# Designing a nanobody against a molybdopterin synthase sulfur carrier

The target is the molybdopterin synthase sulfur carrier subunit from Bacteroidota.

Target sequence: MKIKLVTFGIAKEIIGAPECNLEVKVPCNIGDLKQILMTQYQEFKKLQSIKFAINENYQEDHFLLHEGDEVVIIPPVSGG

Starting nanobody, numbered sequentially along the chain: QVQLQESGGGLVQAGGSLRLSCKASGIVSSIWSTTWYRQAPGKERELVALIDSRGRRFTVDSVKGRFTISRDNVQNTVYLEMNNLKPEDTAVYYCNAEDRYSSDDYWGQGTQVTVSS

Predicted complex (target, then binder):
């Protein structure tokens, strides 16, 4: 299935684009997506507090992804 | 270059409302996203809400249903509408604009919001 990643801040720097398409196996949940990203982008391992949002709501690891989902990656904000 | 000018902060009673504005000037077409942060005394700065250039919005759970982020593309202004304010919302609120293609970002000066009980 195809999903879109939407990135900001450090997540955008790591992925290298504000948006990108990603093809993932069915089924795939947010927890699986986290592992895919950590495997593909080593610097994501340092961002253990990132959050994922779909349709303007945070989604937890067990949330199943669907074809065409826009997954917003909310980076952590600490310090200045 | 992008410059941000914040306004709309102040003192308000609990249960009241404020609307913060973040007006952008300069090369505003380069902005990918605008984010409101806040920092209360003795606490870390935290993300409150963000809106990207395609209109996707996000608001953190602690303020969801009370705060709404929006954008006026004609005025190049991002708003944070704050309703049912609580003393725990007391903080300096900052806007940040992030460039689409680079790691550059731009900060406003901050605006104080004080909610009295």
């Amino acid at each position: 299935m195809k999903i879109k990643l939407v990135t900001f801040g450090i997540a955008k720097e790591i992925i290298g684009a504000p948006e990108c398409n990603l093809e993932v196996k069915v089924p795939c949940n947010i927890g699986d997506l986290k592992q895919i990203l950590m495997t593909q982008y080593q610097e994501f391992k340092k961002l253990q507090s990132i959050k994922f949002a779909i349709n303007e709501n945070y989604q937890e690891d067990h949330f199943l992804l669907h074809e065409g989902d826009e997954v917003v990656i909310i980076p952590p904000v600490s310090g200045g | 270059q992008v410059q941000l000018q914040e306004s709309g902060g102040g003192l308000v009673q609990a249960g009241g409302s404020l609307r913060l504005s973040c007006k952008a000037s300069g090369i505003v077409s380069s902005i990918w996203s605008t984010t409101w942060y806040r920092q209360a005394p003795g606490k870390e700065r935290e993300l409150v809400a963000l809106i990207d250039s395609r209109g996707r919005r996000f608001t953190v759970d602690s303020v969801k249903g009370r705060f709404t982020i929006s954008r006026d593309n004609v005025q190049n202004t991002v708003y944070l509408e704050m309703n049912n304010l609580k003393p725990e919302d007391t903080a300096v609120y900052y806007c940040n604009a992030e460039d689409r293609y680079s790691s550059d970002d731009y900060w406003g000066q901050g605006t104080q919001v004080t909610v009295s009980s």

All structures and binding effects here are computed rather than measured, so they may be mistaken.

## Round 1

F58I changes a residue in the nanobody's CDR2 loop that rests against the target's A53, Y58 and I74. Predicted affinity increases, and this becomes the best design so far. Isoleucine keeps those partners and adds target E56. A compact, branched side chain probably fits this largely hydrophobic patch better than a flat ring.

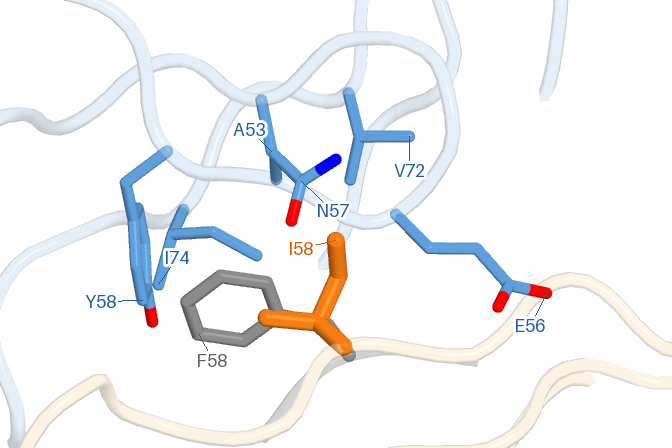
F58I near target A53, E56, Y58 and I74, with the old side chain gray, the new one orange and target residues blue. Here and below, any dashes link polar atoms that lie close in one sampled model; only those that persist from model to model count as bonds in the text.

## Round 2

I58K/D99Q/S103N alters that isoleucine and two CDR3 residues: D99, whose backbone hydrogen-bonds to target K12, and S103, which touches target E13. The calculation strongly disfavors the combination and finds no reliable binding arrangement. Putting lysine's charge on a hydrophobic patch is a plausible cost, though the CDR3 changes could contribute.

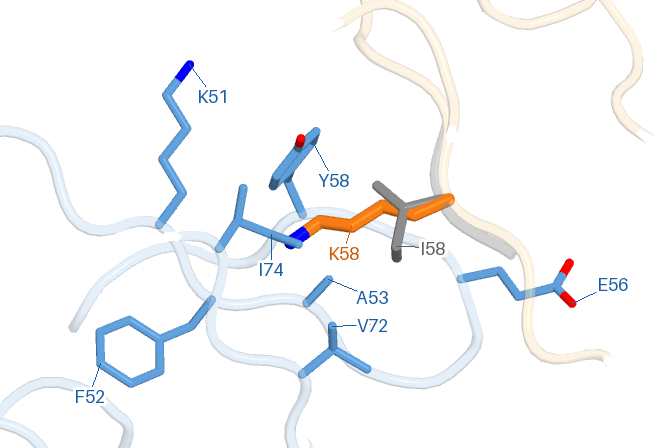
I58K overlaid on the earlier design's pose, near target A53, Y58, V72 and I74.

## Round 3

In S33D/Y101N/S103N, the CDR1 serine starts against target F8, Y101 grazes target K12, and S103 meets target E13. By the model, this variant is much less likely to bind. D33 and N103 keep their partners, but the nanobody's W32 loses target F8, K12 and its hydrogen bond to the T7 backbone. A new charge next door may unsettle the tryptophan.

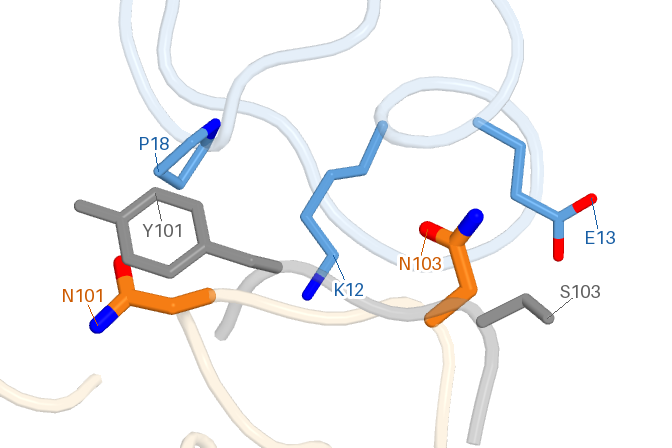
S103N and Y101N with target K12, E13 and P18.

## Round 4

L50A/Y101Q/S103A replaces the CDR2 leucine lying on target F8, along with the CDR3 residues beside target K12 and E13. Predicted affinity falls sharply, and the complex cannot be modelled with confidence. Alanine may leave F8 poorly covered, but its effect is not separable from the others.

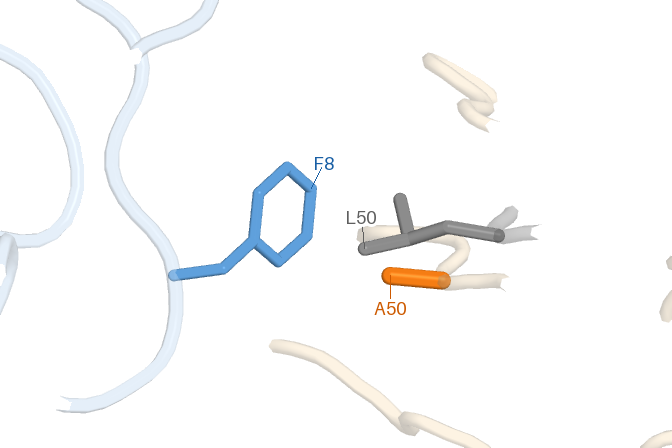
L50A beside target F8.

## Round 5

L50P/R100Q/Y101T changes the same leucine, plus R100, whose backbone bonds to target K12, and the lightly touching Y101. The set is computed to be very unfavorable. Proline still reaches F8, but Q100 loses the backbone bond, T101 has no stable partner, and the nanobody's W32 again lets go of target T7, F8 and K12. Both CDR1 and CDR3 appear to have loosened their hold.

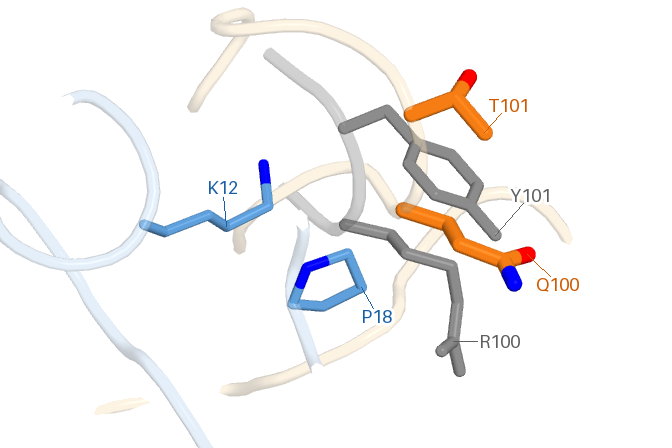
R100Q and Y101T with target K12 and P18.

## Round 6

E98T/D99Y/S103Y lies entirely in CDR3. E98 contacts target F8, hydrogen-bonds to the G9 backbone and forms a salt bridge with K12, while D99 and S103 meet target K12 and E13. The model rates binding much less likely and settles on no convincing complex. Threonine lacks glutamate's charge and reach, and the tyrosines may crowd the loop.

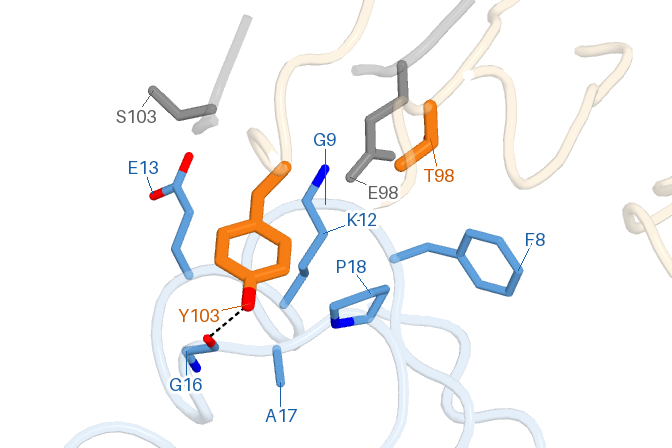
E98T and S103Y near target F8, G9, K12 and E13.

## Round 7

R56Y/R100N/S103N pairs changes at the K12 and E13 contacts with one in CDR2. There, R56 lies on target V6 and forms salt bridges with E19 and E70, despite the nearby positive K4. Predicted affinity drops steeply.

The tyrosine instead meets target V72 and E56, bonding to the latter's backbone. The nanobody's R54 picks up V6 and E70, but its R57 loses a salt bridge to target E56, and N100 no longer bonds to K12. The new contacts apparently fail to repay these losses.

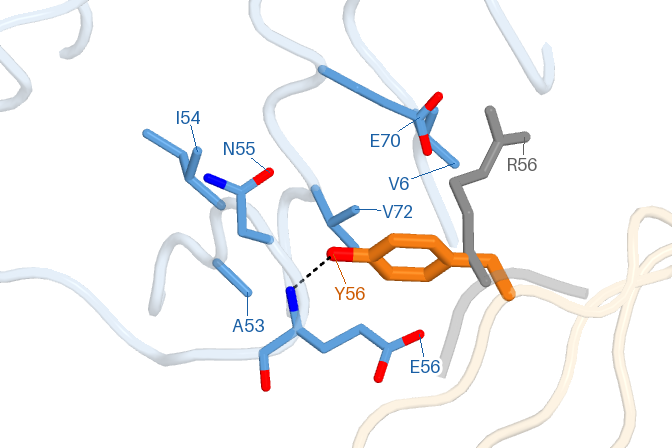
R56Y among target V6, E56, E70 and V72.

## Round 8

T59L swaps a CDR2 threonine that only brushes target Y58. Predicted affinity is essentially unchanged, and the substitution is not kept. Leucine is just as peripheral, which probably explains the indifference, although the nanobody's I58 slips off target A53.

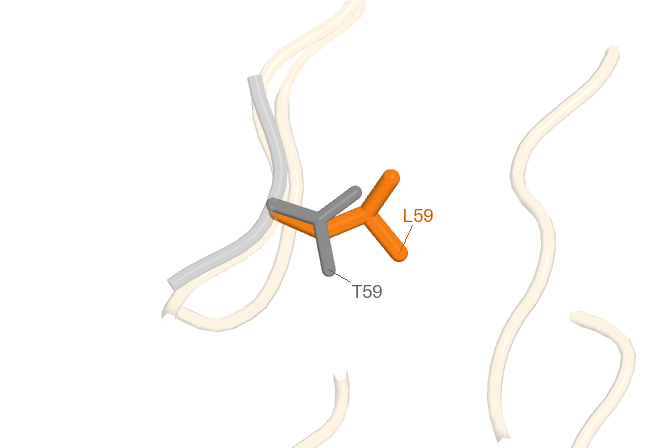
T59L, with no target residue close enough to draw.

## Round 9

R57Y replaces the CDR2 arginine that forms a salt bridge with target E56. The calculation disfavors it. Tyrosine lies against that glutamate and hydrogen-bonds to it, so contact survives but charge pairing does not. With only one substitution involved, this is good evidence that the site prefers a positive partner.

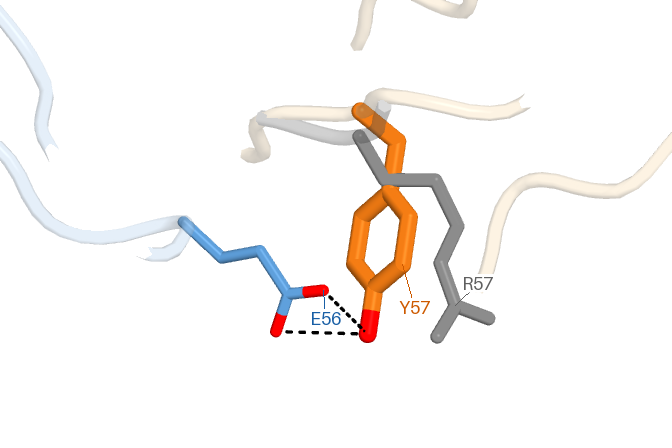
R57Y beside target E56.

## Round 10

L50F/R56Y/S102A changes the leucine on target F8, the arginine between target E19 and E70, and a CDR3 serine whose backbone bonds to target K12. This design is far less likely to bind, by the model, and has no dependable pose. As in round 7, removing a positive charge from the acidic patch is one suspect.

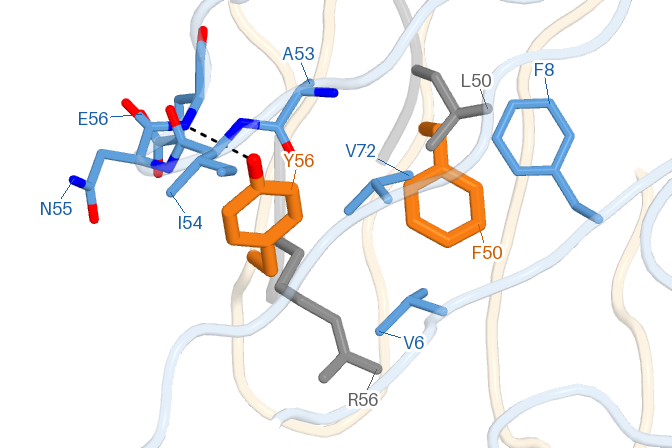
R56Y and L50F near target V6, F8, E56 and V72.

## Round 11

R54L/G55S/R57Y stays within CDR2, where R54 and G55 currently skim target E19 and E56, respectively, and R57 pairs with E56. The result is computed to be highly unfavorable, with the nanobody's placement uncertain. R57Y already carried a cost alone, and replacing glycine may additionally strain the turn.

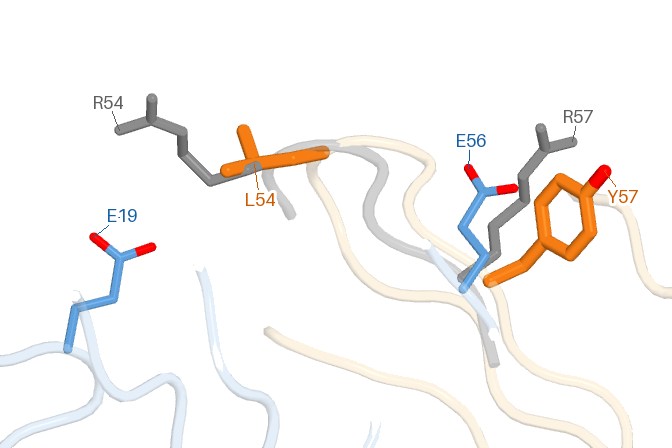
R57Y and R54L with target E19 and E56.

## Round 12

L50I/E98L/S102D alters the leucine on target F8, the glutamate spanning target F8, G9 and K12, and the serine bonded to K12. Predicted affinity decreases greatly, and no credible complex emerges. Leucine can supply neither of E98's polar interactions, which echoes round 6, though neither round tests that position alone.

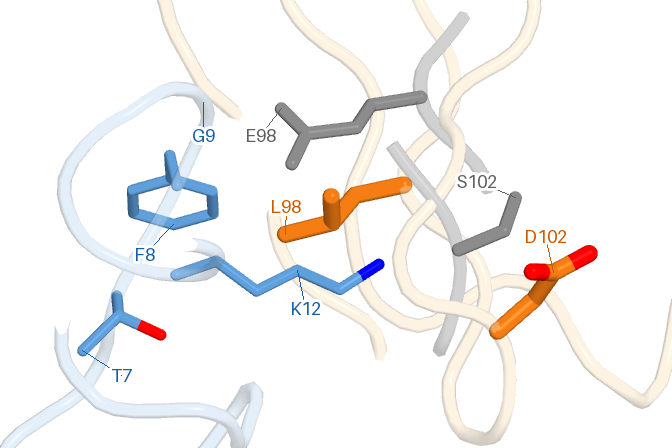
E98L and S102D near target T7, F8, G9 and K12.

## Round 13

S30D/T34V/L50R combines two CDR1 positions that have no lasting target contact with the leucine on target F8. The calculation favors it, and all three substitutions enter the best design so far.

D30 and V34 remain off the interface. R50 lies against F8, joined by the nanobody's framework residue L47, while its W32, S33 and D52 withdraw from the ring. Arginine's long chain and flat, charged tip can suit an aromatic neighbor, but the CDR1 changes might also help by shaping their loop.

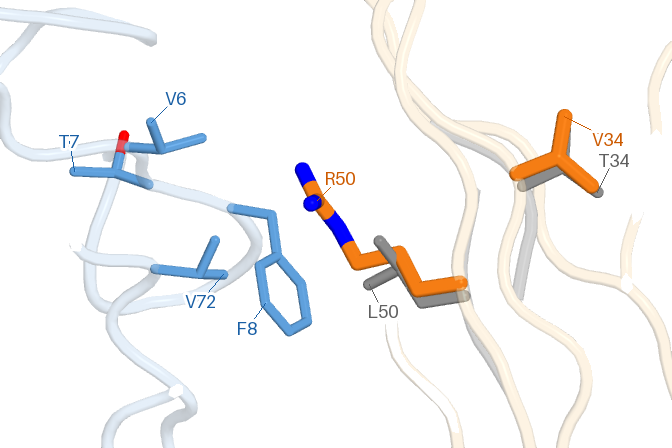
L50R and T34V with target V6, T7, F8 and V72.

## Round 14

R54A/I58F/S102T changes an arginine now paired with target E19, the isoleucine now on target A53, V72 and I74, and the serine bonded to target K12. The model finds binding much less likely and offers no trustworthy pose. Restoring phenylalanine reverses round 1, which probably accounts for part of the decline.

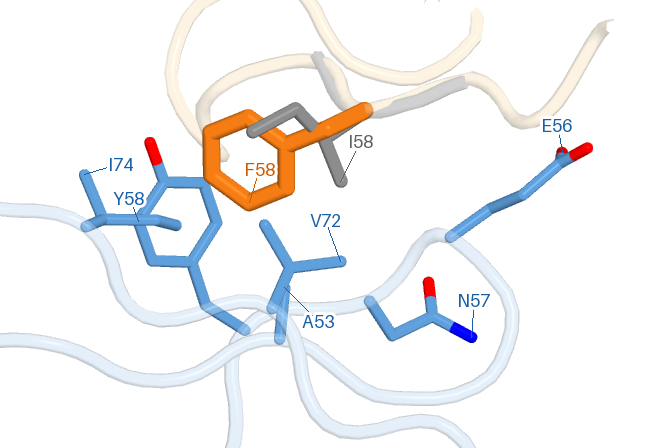
I58F overlaid on the earlier design's pose, near target A53, Y58, V72 and I74.

## Round 15

S102T now stands alone, adding a methyl group to the residue whose backbone bonds to target K12. Predicted affinity decreases. That bond persists and the nanobody's R100 gains a salt bridge to target E19, but its W32 loses target K12, P18 and the T7 hydrogen bond. The branched side chain may shift CDR3 enough to displace the tryptophan.

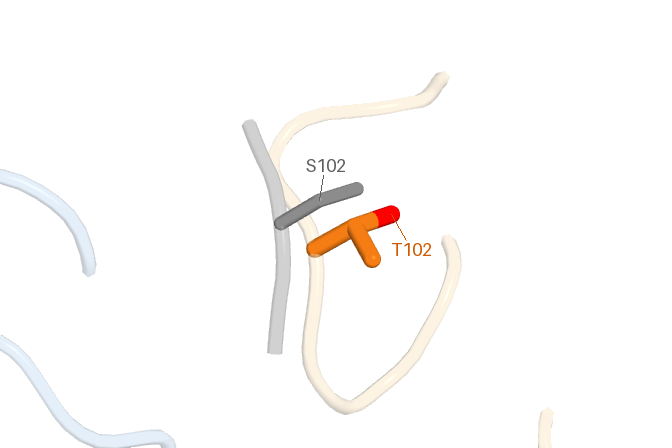
S102T, with no target residue near enough to show.

## Round 16

R50P/R54Q/S102G replaces the residues contacting target F8, E19 and K12, respectively. It is strongly disfavored by the calculation. P50 still touches F8 and G102 keeps the backbone bond, but Q54 only grazes E19. The nanobody's W32 loses target K12, E19 and the T7 hydrogen bond. Proline at 50 also accompanied a dislodged W32 in round 5, so it may distort the backbone nearby.

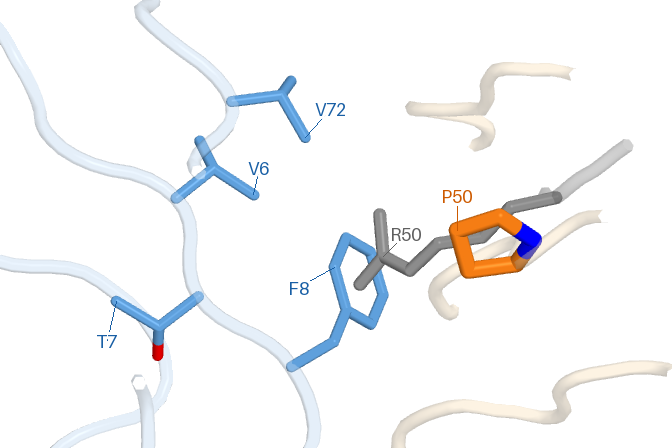
R50P with target V6, T7, F8 and V72.

## Round 17

S33G/R54S/T59L changes a serine that now just brushes target F8, the arginine paired with target E19, and a threonine at the edge of target E56 and Y58. The combination is computed to be favorable and is carried forward.

G33 and S54 make no persistent contact, and L59 stays peripheral. The nanobody's W32 gives up target K12 but keeps its T7 hydrogen bond. The contacts do not explain the gain, though they show that R54's salt bridge is dispensable here.

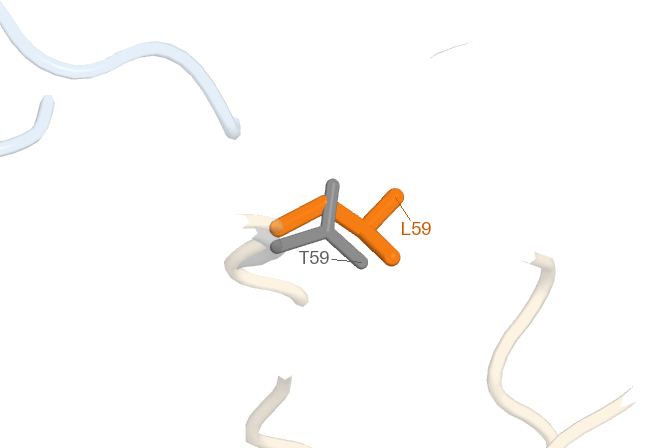
T59L, with no target residue within drawing range.

## What this target wants

The best design overall comes from round 17 and carries S30D/S33G/T34V/L50R/R54S/F58I/T59L. By the model, it is much more likely to bind than the starting nanobody, and its interface is confidently predicted.

Final sequence: QVQLQESGGGLVQAGGSLRLSCKASGIVSDIWGVTWYRQAPGKERELVARIDSSGRRILVDSVKGRFTISRDNVQNTVYLEMNNLKPEDTAVYYCNAEDRYSSDDYWGQGTQVTVSS

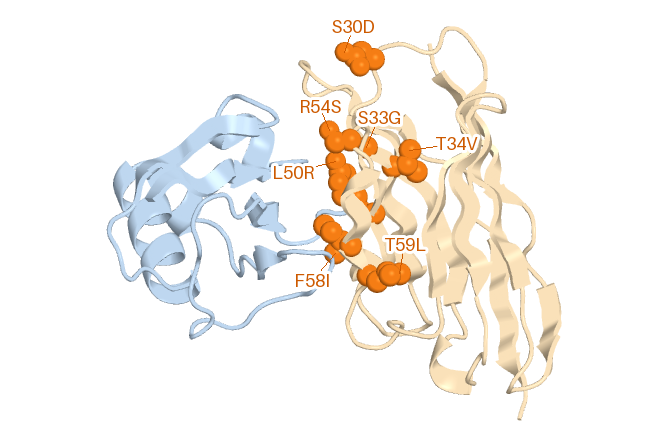
The final complex, with the target pale blue, the nanobody pale orange and side chains that differ from the start as orange spheres.

The predictions favor a branched hydrophobic residue at nanobody position 58, where isoleucine covers target A53, Y58, V72 and I74. They also favor positive partners for the target's glutamates: R57 for E56 and, on less direct evidence, R56 for E19 and E70. Target F8 is well served by the nanobody's R50 and L47, although R50 arrived with other substitutions.

In CDR1, the preferred designs keep W32 against target V6, P18 and E19 and hydrogen-bonded to the T7 backbone. Every variant seen to lose that bond has lower predicted affinity. In CDR3, they keep the acidic E98 for target G9 and K12, a small serine at 102, and the backbone bonds from D99, R100 and S102 to K12.

The calculations argue against phenylalanine at 58, tyrosine at 57 and threonine at 102, each compared in isolation. Lysine at 58, proline at 50 and replacements of R56 or E98 also look risky, but appear only in combinations. Every variant that alters CDR3 is disfavored, while positions 30, 33, 34, 54 and 59 leave some room for change.